# Reading a minibinder interface on a PH domain-containing protein

Let's begin with the surface our binder covers. It belongs to a PH domain-containing protein from Bacteroidota, and it brings together helices, a short stretch of strand and some loops, with hydrophobic side chains flanked by polar and charged ones.

Here is the target: MTEIKSKSSILLSIFRRKGGEGVLTKIINEDNKLNFSNQVALIKADEQPLLCFKKDELNWLFITSDRIIESEESIILSIPYCELVEVSLAIQEEFRDRVMNKENFTRLVLKASNGQRYVLKLEKGKPYQGIYQMLHHVVTKGGDNH

And here is our starting minibinder, 88 residues long: SLEEEIDELIRMLNKLDEMAEEVETEADQRRLLAEAKKFFARLSKVPVSLELAKFLGAFVANTLAPVLSPEYMAEVRRDIDRVIGEKQ

Co-folded model of the target and the binder:
Amino acid sequence: MTEIKSKSSILLSIFRRKGGEGVLTKIINEDNKLNFSNQVALIKADEQPLLCFKKDELNWLFITSDRIIESEESIILSIPYCELVEVSLAIQEEFRDRVMNKENFTRLVLKASNGQRYVLKLEKGKPYQGIYQMLHHVVTKGGDNH
Amino acid sequence: SLEEEIDELIRMLNKLDEMAEEVETEADQRRLLAEAKKFFARLSKVPVSLELAKFLGAFVANTLAPVLSPEYMAEVRRDIDRVIGEKQ
């Protein structure tokens, strides 16, 4: 029997290698966990918090071992990885807003198995690229996840 | 439909971006160049606006320039110019 590697460790490694923290996007650890107590309170005991893009307490994006949780004016959206089938650059949305360079992109398109389409709003730069690569990994390895 | 064709172009851009991240050898560069040529061949056939075509061309150029040799990048830029010219 092959020992299963921590999914959280793999996802965080991708985020660090392909991207990184930003001004408002932080990896959650023991030193800063209290700053995200409201977000951590939403998840299960065996669910690991990974990172959070936090604009304020009403507007944030929280990524865990199992899902993406987004709050927009306190309206919560939760997208489990098992429901996620596609992650792509929001090219049409960025083009519409005249964002010409990838380094300034802030939006990703997620497509769920039920056909729903979501547009995530992220912090530009290293956090954007890191989160894109994390979620792309989830989707391309989705056949191995439940 | 045009939306489905644009979605496929976007998937090809994602693939180019992924391949560019992993370029190490000249063989990797040749594979990336070949994939870029497929992208431009498809872009030629999709009836997108001139403005969108310029945007997509610039995206590819910016993505590939750090990892392709000057000679291969010149091929990419010629393909961009050809496609832009076709769309006016």
């Amino acid at each position: 029997m092959t020992e299963i590697k921590s999914k959280s460790s793999i996802l965080l490694s991708i985020f660090r290698r392909k991207g990184g923290e930003g001004v408002l996007t932080k990896i959650i650890n023991e030193d800063n966990k209290l700053n995200f107590s409201n977000q951590v309170a939403l998840i299960k005991a065996d669910e690991q918090p990974l990172l959070c893009f936090k604009k304020d307490e009403l507007n944030w994006l929280f990524i865990t071992s199992d899902r993406i949780i987004e709050s927009e004016e306190s309206i919560i959206l939760s997208i489990p990885y098992c429901e996620l089938v596609e992650v792509s650059l929001a090219i049409q949305e960025e083009f519409r807003d005249r964002v010409m360079n990838k380094e300034n992109f802030t939006r990703l398109v997620l497509k769920a198995s039920n056909g729903q389409r979501y547009v995530l709003k992220l912090e530009k730069g290293k956090p954007y690229q890191g989160i894109y690569q994390m979620l792309h990994h989830v989707v391309t390895k989705g056949g191995d996840n439940h | 439909s045009l939306e489905e064709e644009i979605d496929e172009l976007i998937r090809m851009l994602n693939k180019l971006d992924e391949m560019a991240e992993e370029v190490e050898t000249e063989a990797d560069q040749r594979r990336l160049l070949a994939e870029a040529k497929k992208f431009f061949a498809r872009l030629s056939k999709v009836p997108v606006s001139l403005e969108l075509a310029k945007f997509l061309g610039a995206f590819v150029a910016n993505t590939l320039a750090p990892v392709l040799s000057p000679e291969y990048m010149a091929e990419v830029r010629r393909d961009i110019d050809r496609v832009i010219g076709e769309k006016q």

Nothing here is measured in an experiment; structures and binding effects alike are computational predictions.

The binder presents two helices. On helix 1, I10 and L13 rest against target I91, while D17 and E21 pair with target lysines. On helix 3, L52, F55 and F59 cover a patch that includes the target's I91, F95, M100 and F105. We compare each variant with the best so far, which I'll call the working design.

## L52N and F55S

In simulations of the complex, the L52N and F55S variant is predicted to bind far less favorably than the start. Originally, both residues touch target F95, and F55 also reaches target I91, M100 and F105. The variant cannot be placed reliably, so its contacts are unknown. Lost hydrophobic cover is a plausible cause, though we cannot blame either edit individually. We keep the start.

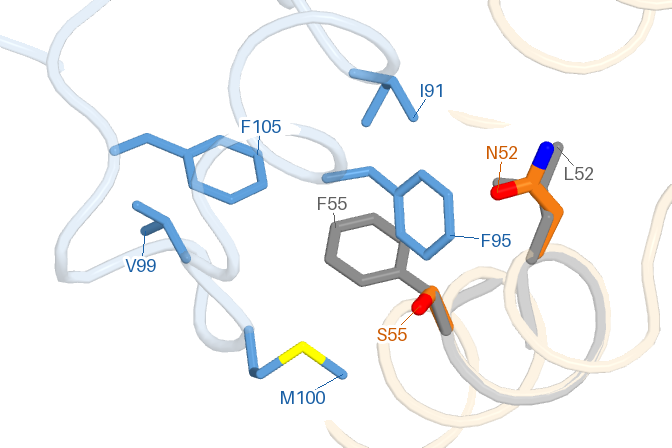
L52N and F55S are laid onto the earlier pose, with old side chains gray, new ones orange, and target residues including I91, F95 and M100 blue. Each close-up shows one of several predicted models, with close polar atoms joined by dashes; the discussion ignores those that don't recur across predictions.

## E21D

When E21D is introduced, predicted binding improves. On helix 1, the glutamate forms a salt bridge with target K18. Aspartate keeps the charge but is a methylene shorter, and it hydrogen bonds to target Q133 instead. The shorter reach may suit this polar edge. E21D enters the working design.

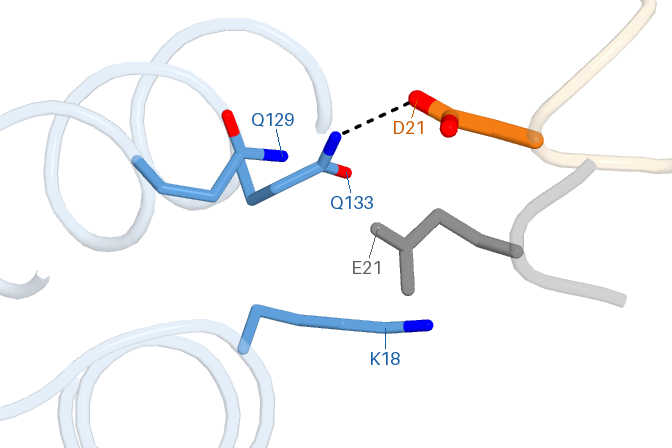
E21D is shown with target K18, Q129 and Q133.

## S1N and N14E

All told, the S1N and N14E variant is expected to bind about as well as the working design. Binder position 1 has no lasting contact either way. At 14, glutamate, like asparagine, touches target S88 and hydrogen bonds to the backbone of target L89, which may explain the tie. Neither edit is kept.

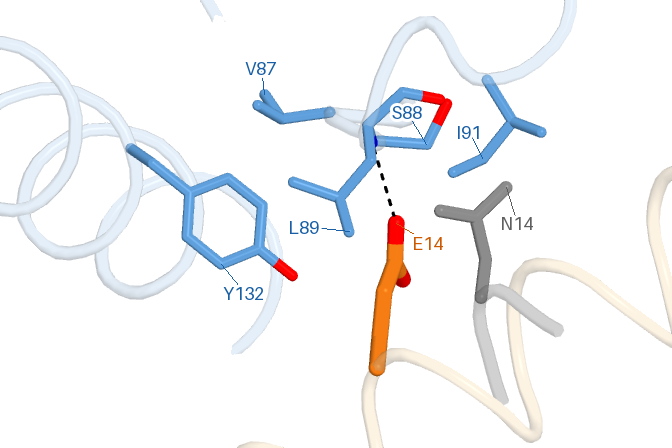
N14E is shown with target S88, L89 and Y132.

## F55Y

Introduced into this binder, F55Y has essentially no effect on modelled binding. Tyrosine preserves the ring's contacts with target I91, F95 and M100 and adds a hydrogen bond to the backbone of target V99. Perhaps that bond only repays the cost of taking a hydroxyl out of water. The working design stands.

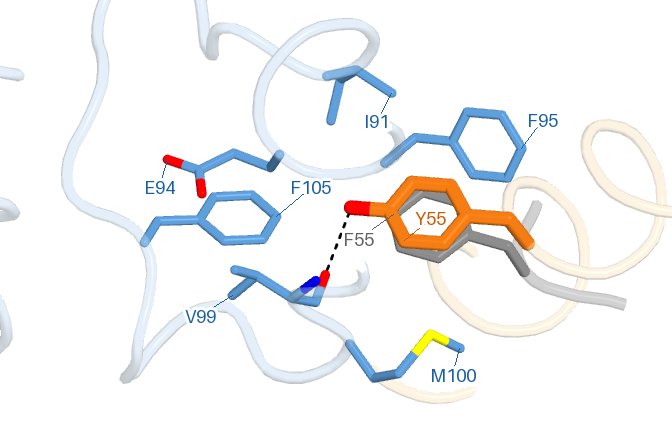
F55Y appears among target I91, F95, V99 and M100.

## I10E and F59I

In simulations, the I10E and F59I variant is computed to bind less favorably than the working design. Position 10 loses target Q92 and now holds a charge beside the target's hydrophobic I91. Position 59 gives up target L89 and I91, keeping F105 and picking up K102. Either edit could be responsible, and we keep neither.

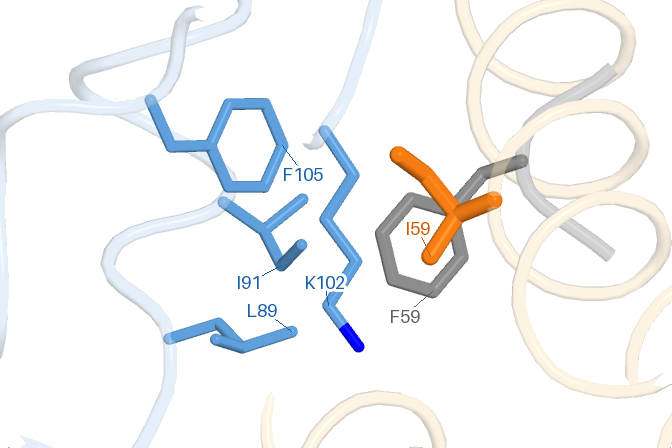
F59I is shown with target L89, I91, K102 and F105.

## E51D and F55Y

When E51D and F55Y go in together, predicted binding is essentially unchanged. On helix 3, either acid at 51 leans against target F95. The tyrosine again bonds to the backbone of target V99, but here loses touch with target I91. These look like minor exchanges, and neither edit goes forward.

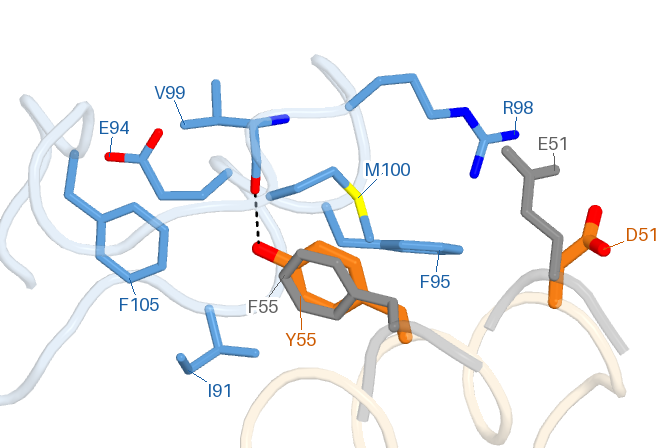
E51D and F55Y appear near target F95, R98, V99 and M100.

## I6T and D17S

Overall, the I6T and D17S variant is computed to bind much like the working design. I6 only grazes target Q92, and threonine finds no regular partner. At 17, serine replaces a salt bridge to target K102 with a hydrogen bond and loses target L89, while binder D21 pairs with that lysine. The edits could be neutral or could offset each other. We leave the working design alone.

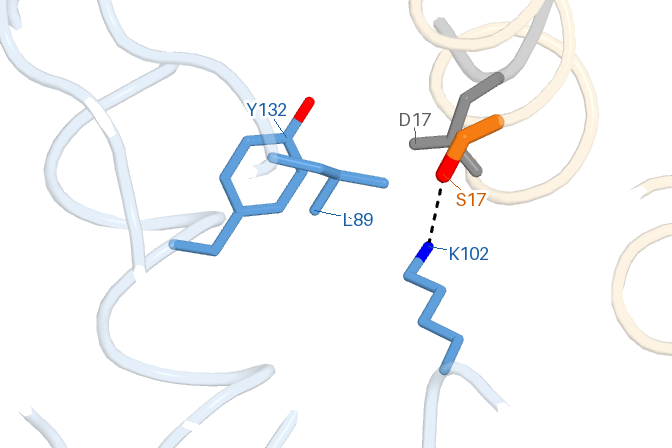
D17S is shown with target L89, K102 and Y132.

## N14H

In this binder, N14H is predicted to impair binding. Histidine stays against target S88 and gains contact and a hydrogen bond with target Y132, but loses the bond to the backbone of target L89. Asparagine and glutamate both make that bond, which suggests that holding the strand matters. N14 stays.

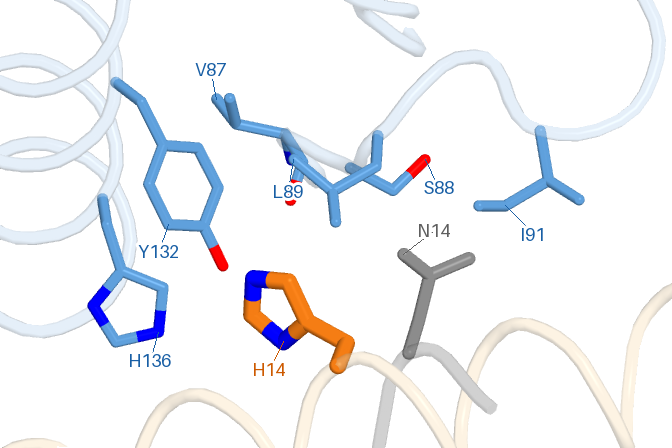
N14H appears with target S88, L89 and Y132.

## L56M

In the simulated complex, the L56M variant is predicted to bind more favorably than the working design. Neither side chain at this helix 3 position makes sustained contact with the target. Elsewhere, binder D21 switches from target Q133 to K18, but the contacts don't really explain the gain. We carry L56M forward alongside E21D.

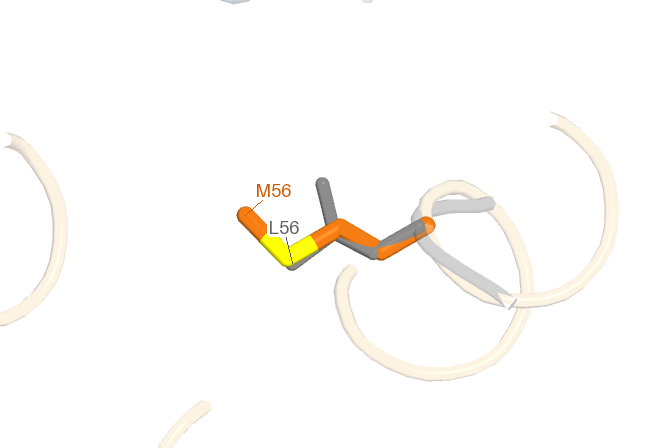
L56M is shown with no target residue close enough to draw.

## D17S

When D17S alone is introduced into the working design, predicted binding improves greatly. Aspartate lies against target L89 and K102 and forms a salt bridge with the lysine; serine simply hydrogen bonds to it. Binder D21 then leaves target K18 to pair with K102 and bond to Q133, and binder L13 gains target F95. A small neutral residue may let the neighboring acid take over the lysine.

Why the difference from the earlier pairing? That design includes I6T and lacks L56M, and either could matter. We keep D17S.

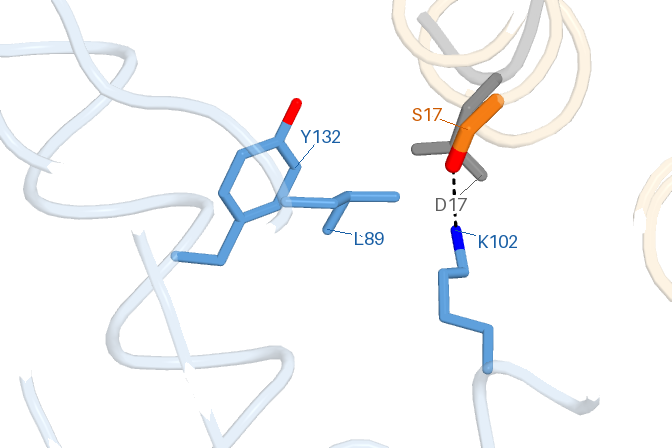
D17S appears beside target L89, K102 and Y132.

## F59M

All told, the F59M variant is predicted to bind far more weakly. The phenylalanine spans target L89, I91, F95 and F105, whereas methionine reaches only I91 and F105. Binder L13 also loses target F95. Methionine is hydrophobic too, so the patch seems to need the breadth of a ring, consistent with the earlier design containing F59I. F59 stays.

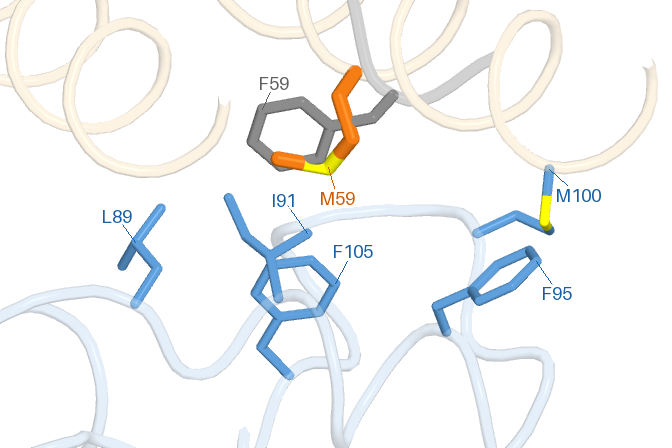
F59M is shown among target L89, I91, F95 and F105.

## L13I

Placed in this binder, L13I severely impairs modelled binding. Leucine reaches from helix 1 to target I91 and F95; isoleucine only brushes I91, and binder F59 loses both of those partners. The two side chains have the same atoms, but branching nearer the backbone apparently disrupts the shared hydrophobic cluster. We retain L13.

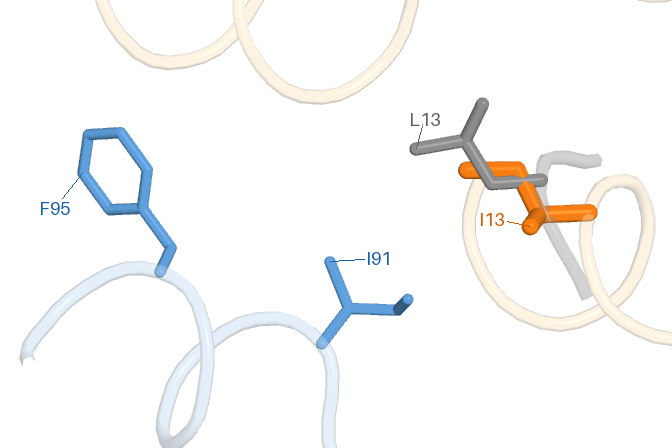
L13I is shown with target I91 and F95.

## E18R and F55Q

In simulations, the E18R and F55Q variant is predicted to bind more favorably than the working design. On helix 1, E18 scarcely reaches target Y132 and H136, while the longer arginine lies against both and hydrogen bonds to target Q133 and H136. On helix 3, glutamine loses target R98, keeps F95 and M100, and bonds to the F95 backbone. Both edits add plausible interactions, so we cannot assign the credit. Both go forward.

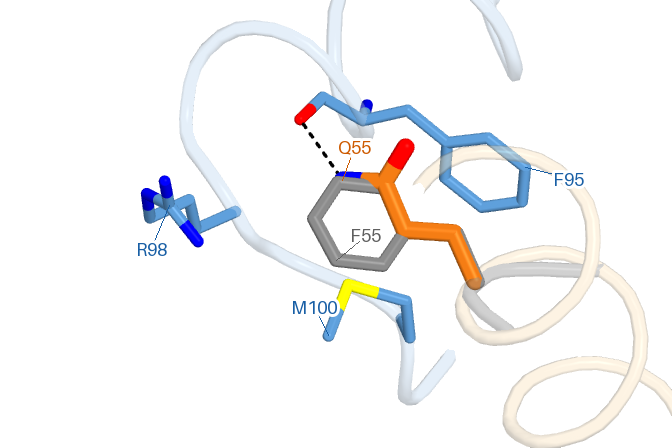
F55Q appears with target F95, R98 and M100.

## R18Q

When R18Q is introduced, computed binding is left essentially unchanged. Glutamine still touches target H136 and bonds to Q133, with a hydrogen bond to target Y132 replacing the one to H136. That suggests polar reach matters more here than positive charge. The working design keeps arginine.

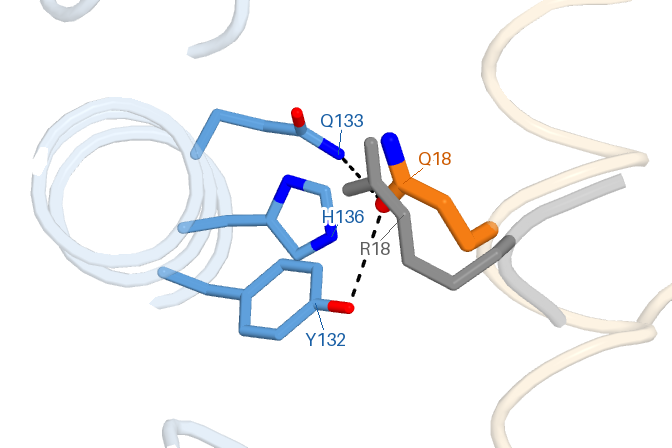
R18Q is shown with target Y132, Q133 and H136.

## Q55N

On balance, the Q55N variant is expected to bind no differently. The shorter amide still meets target F95 and M100, but the backbone hydrogen bond disappears, as does the salt bridge between binder E51 and target R98. Neither interaction appears essential here. We stay with glutamine.

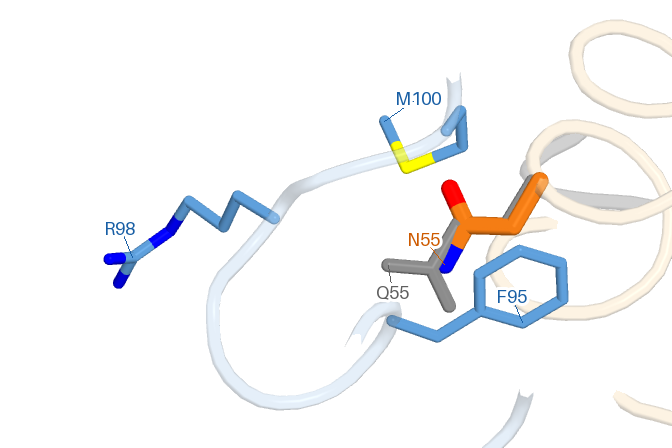
Q55N is shown with target F95, R98 and M100.

## A58G

In this binder, A58G has no appreciable effect on predicted binding. Alanine's methyl group, on helix 3, rests against target M100, which glycine hardly reaches. That small contact seems to contribute little, and the working design keeps alanine.

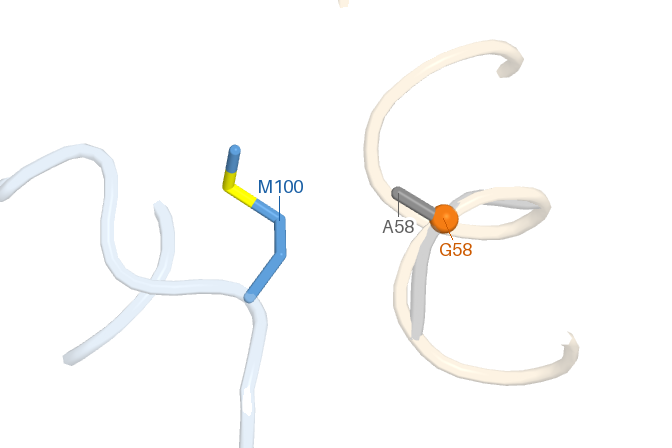
A58G appears beside target M100.

## What this target wants from a binder

The best design of the series carries D17S, E18R, E21D, F55Q and L56M. It is predicted to bind far better than the start, and its interface is modelled with confidence.

Here is its sequence: SLEEEIDELIRMLNKLSRMADEVETEADQRRLLAEAKKFFARLSKVPVSLELAKQMGAFVANTLAPVLSPEYMAEVRRDIDRVIGEKQ

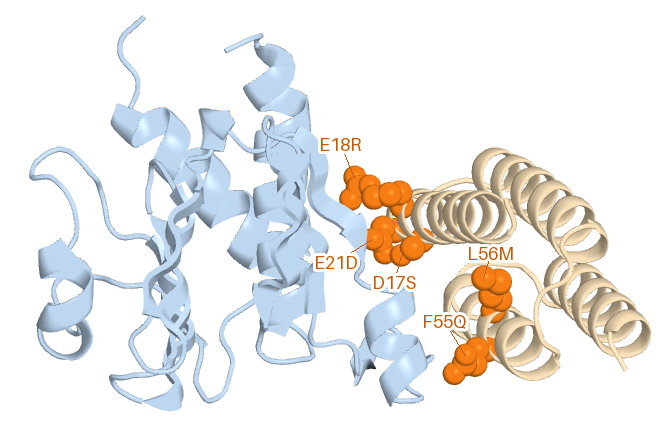
The whole final complex is shown with the target pale blue, the binder pale orange, and side chains that differ from the start as orange spheres.

So what should we take away? The predictions favor a closely fitted hydrophobic center, with binder leucine 13 and phenylalanine 59 sharing the target's I91 and F95, flanked by isoleucine 10 and leucine 52.

Along helix 1, they favor polar side chains of suitable reach: asparagine or glutamate at 14 for the backbone of target L89, serine at 17 with aspartate at 21 for target K102, and arginine or glutamine at 18 for the target's Y132, Q133 and H136. On helix 3, position 55 accommodates rings or amides that stay against target F95 and M100, and methionine is favored at 56 for reasons the contacts leave open.

Finally, the predictions argue against histidine at 14 and against the pairs L52N with F55S and I10E with F59I. They also warn against treating hydrophobic residues as interchangeable: isoleucine at 13 and methionine at 59 look conservative, yet each carries a large predicted cost.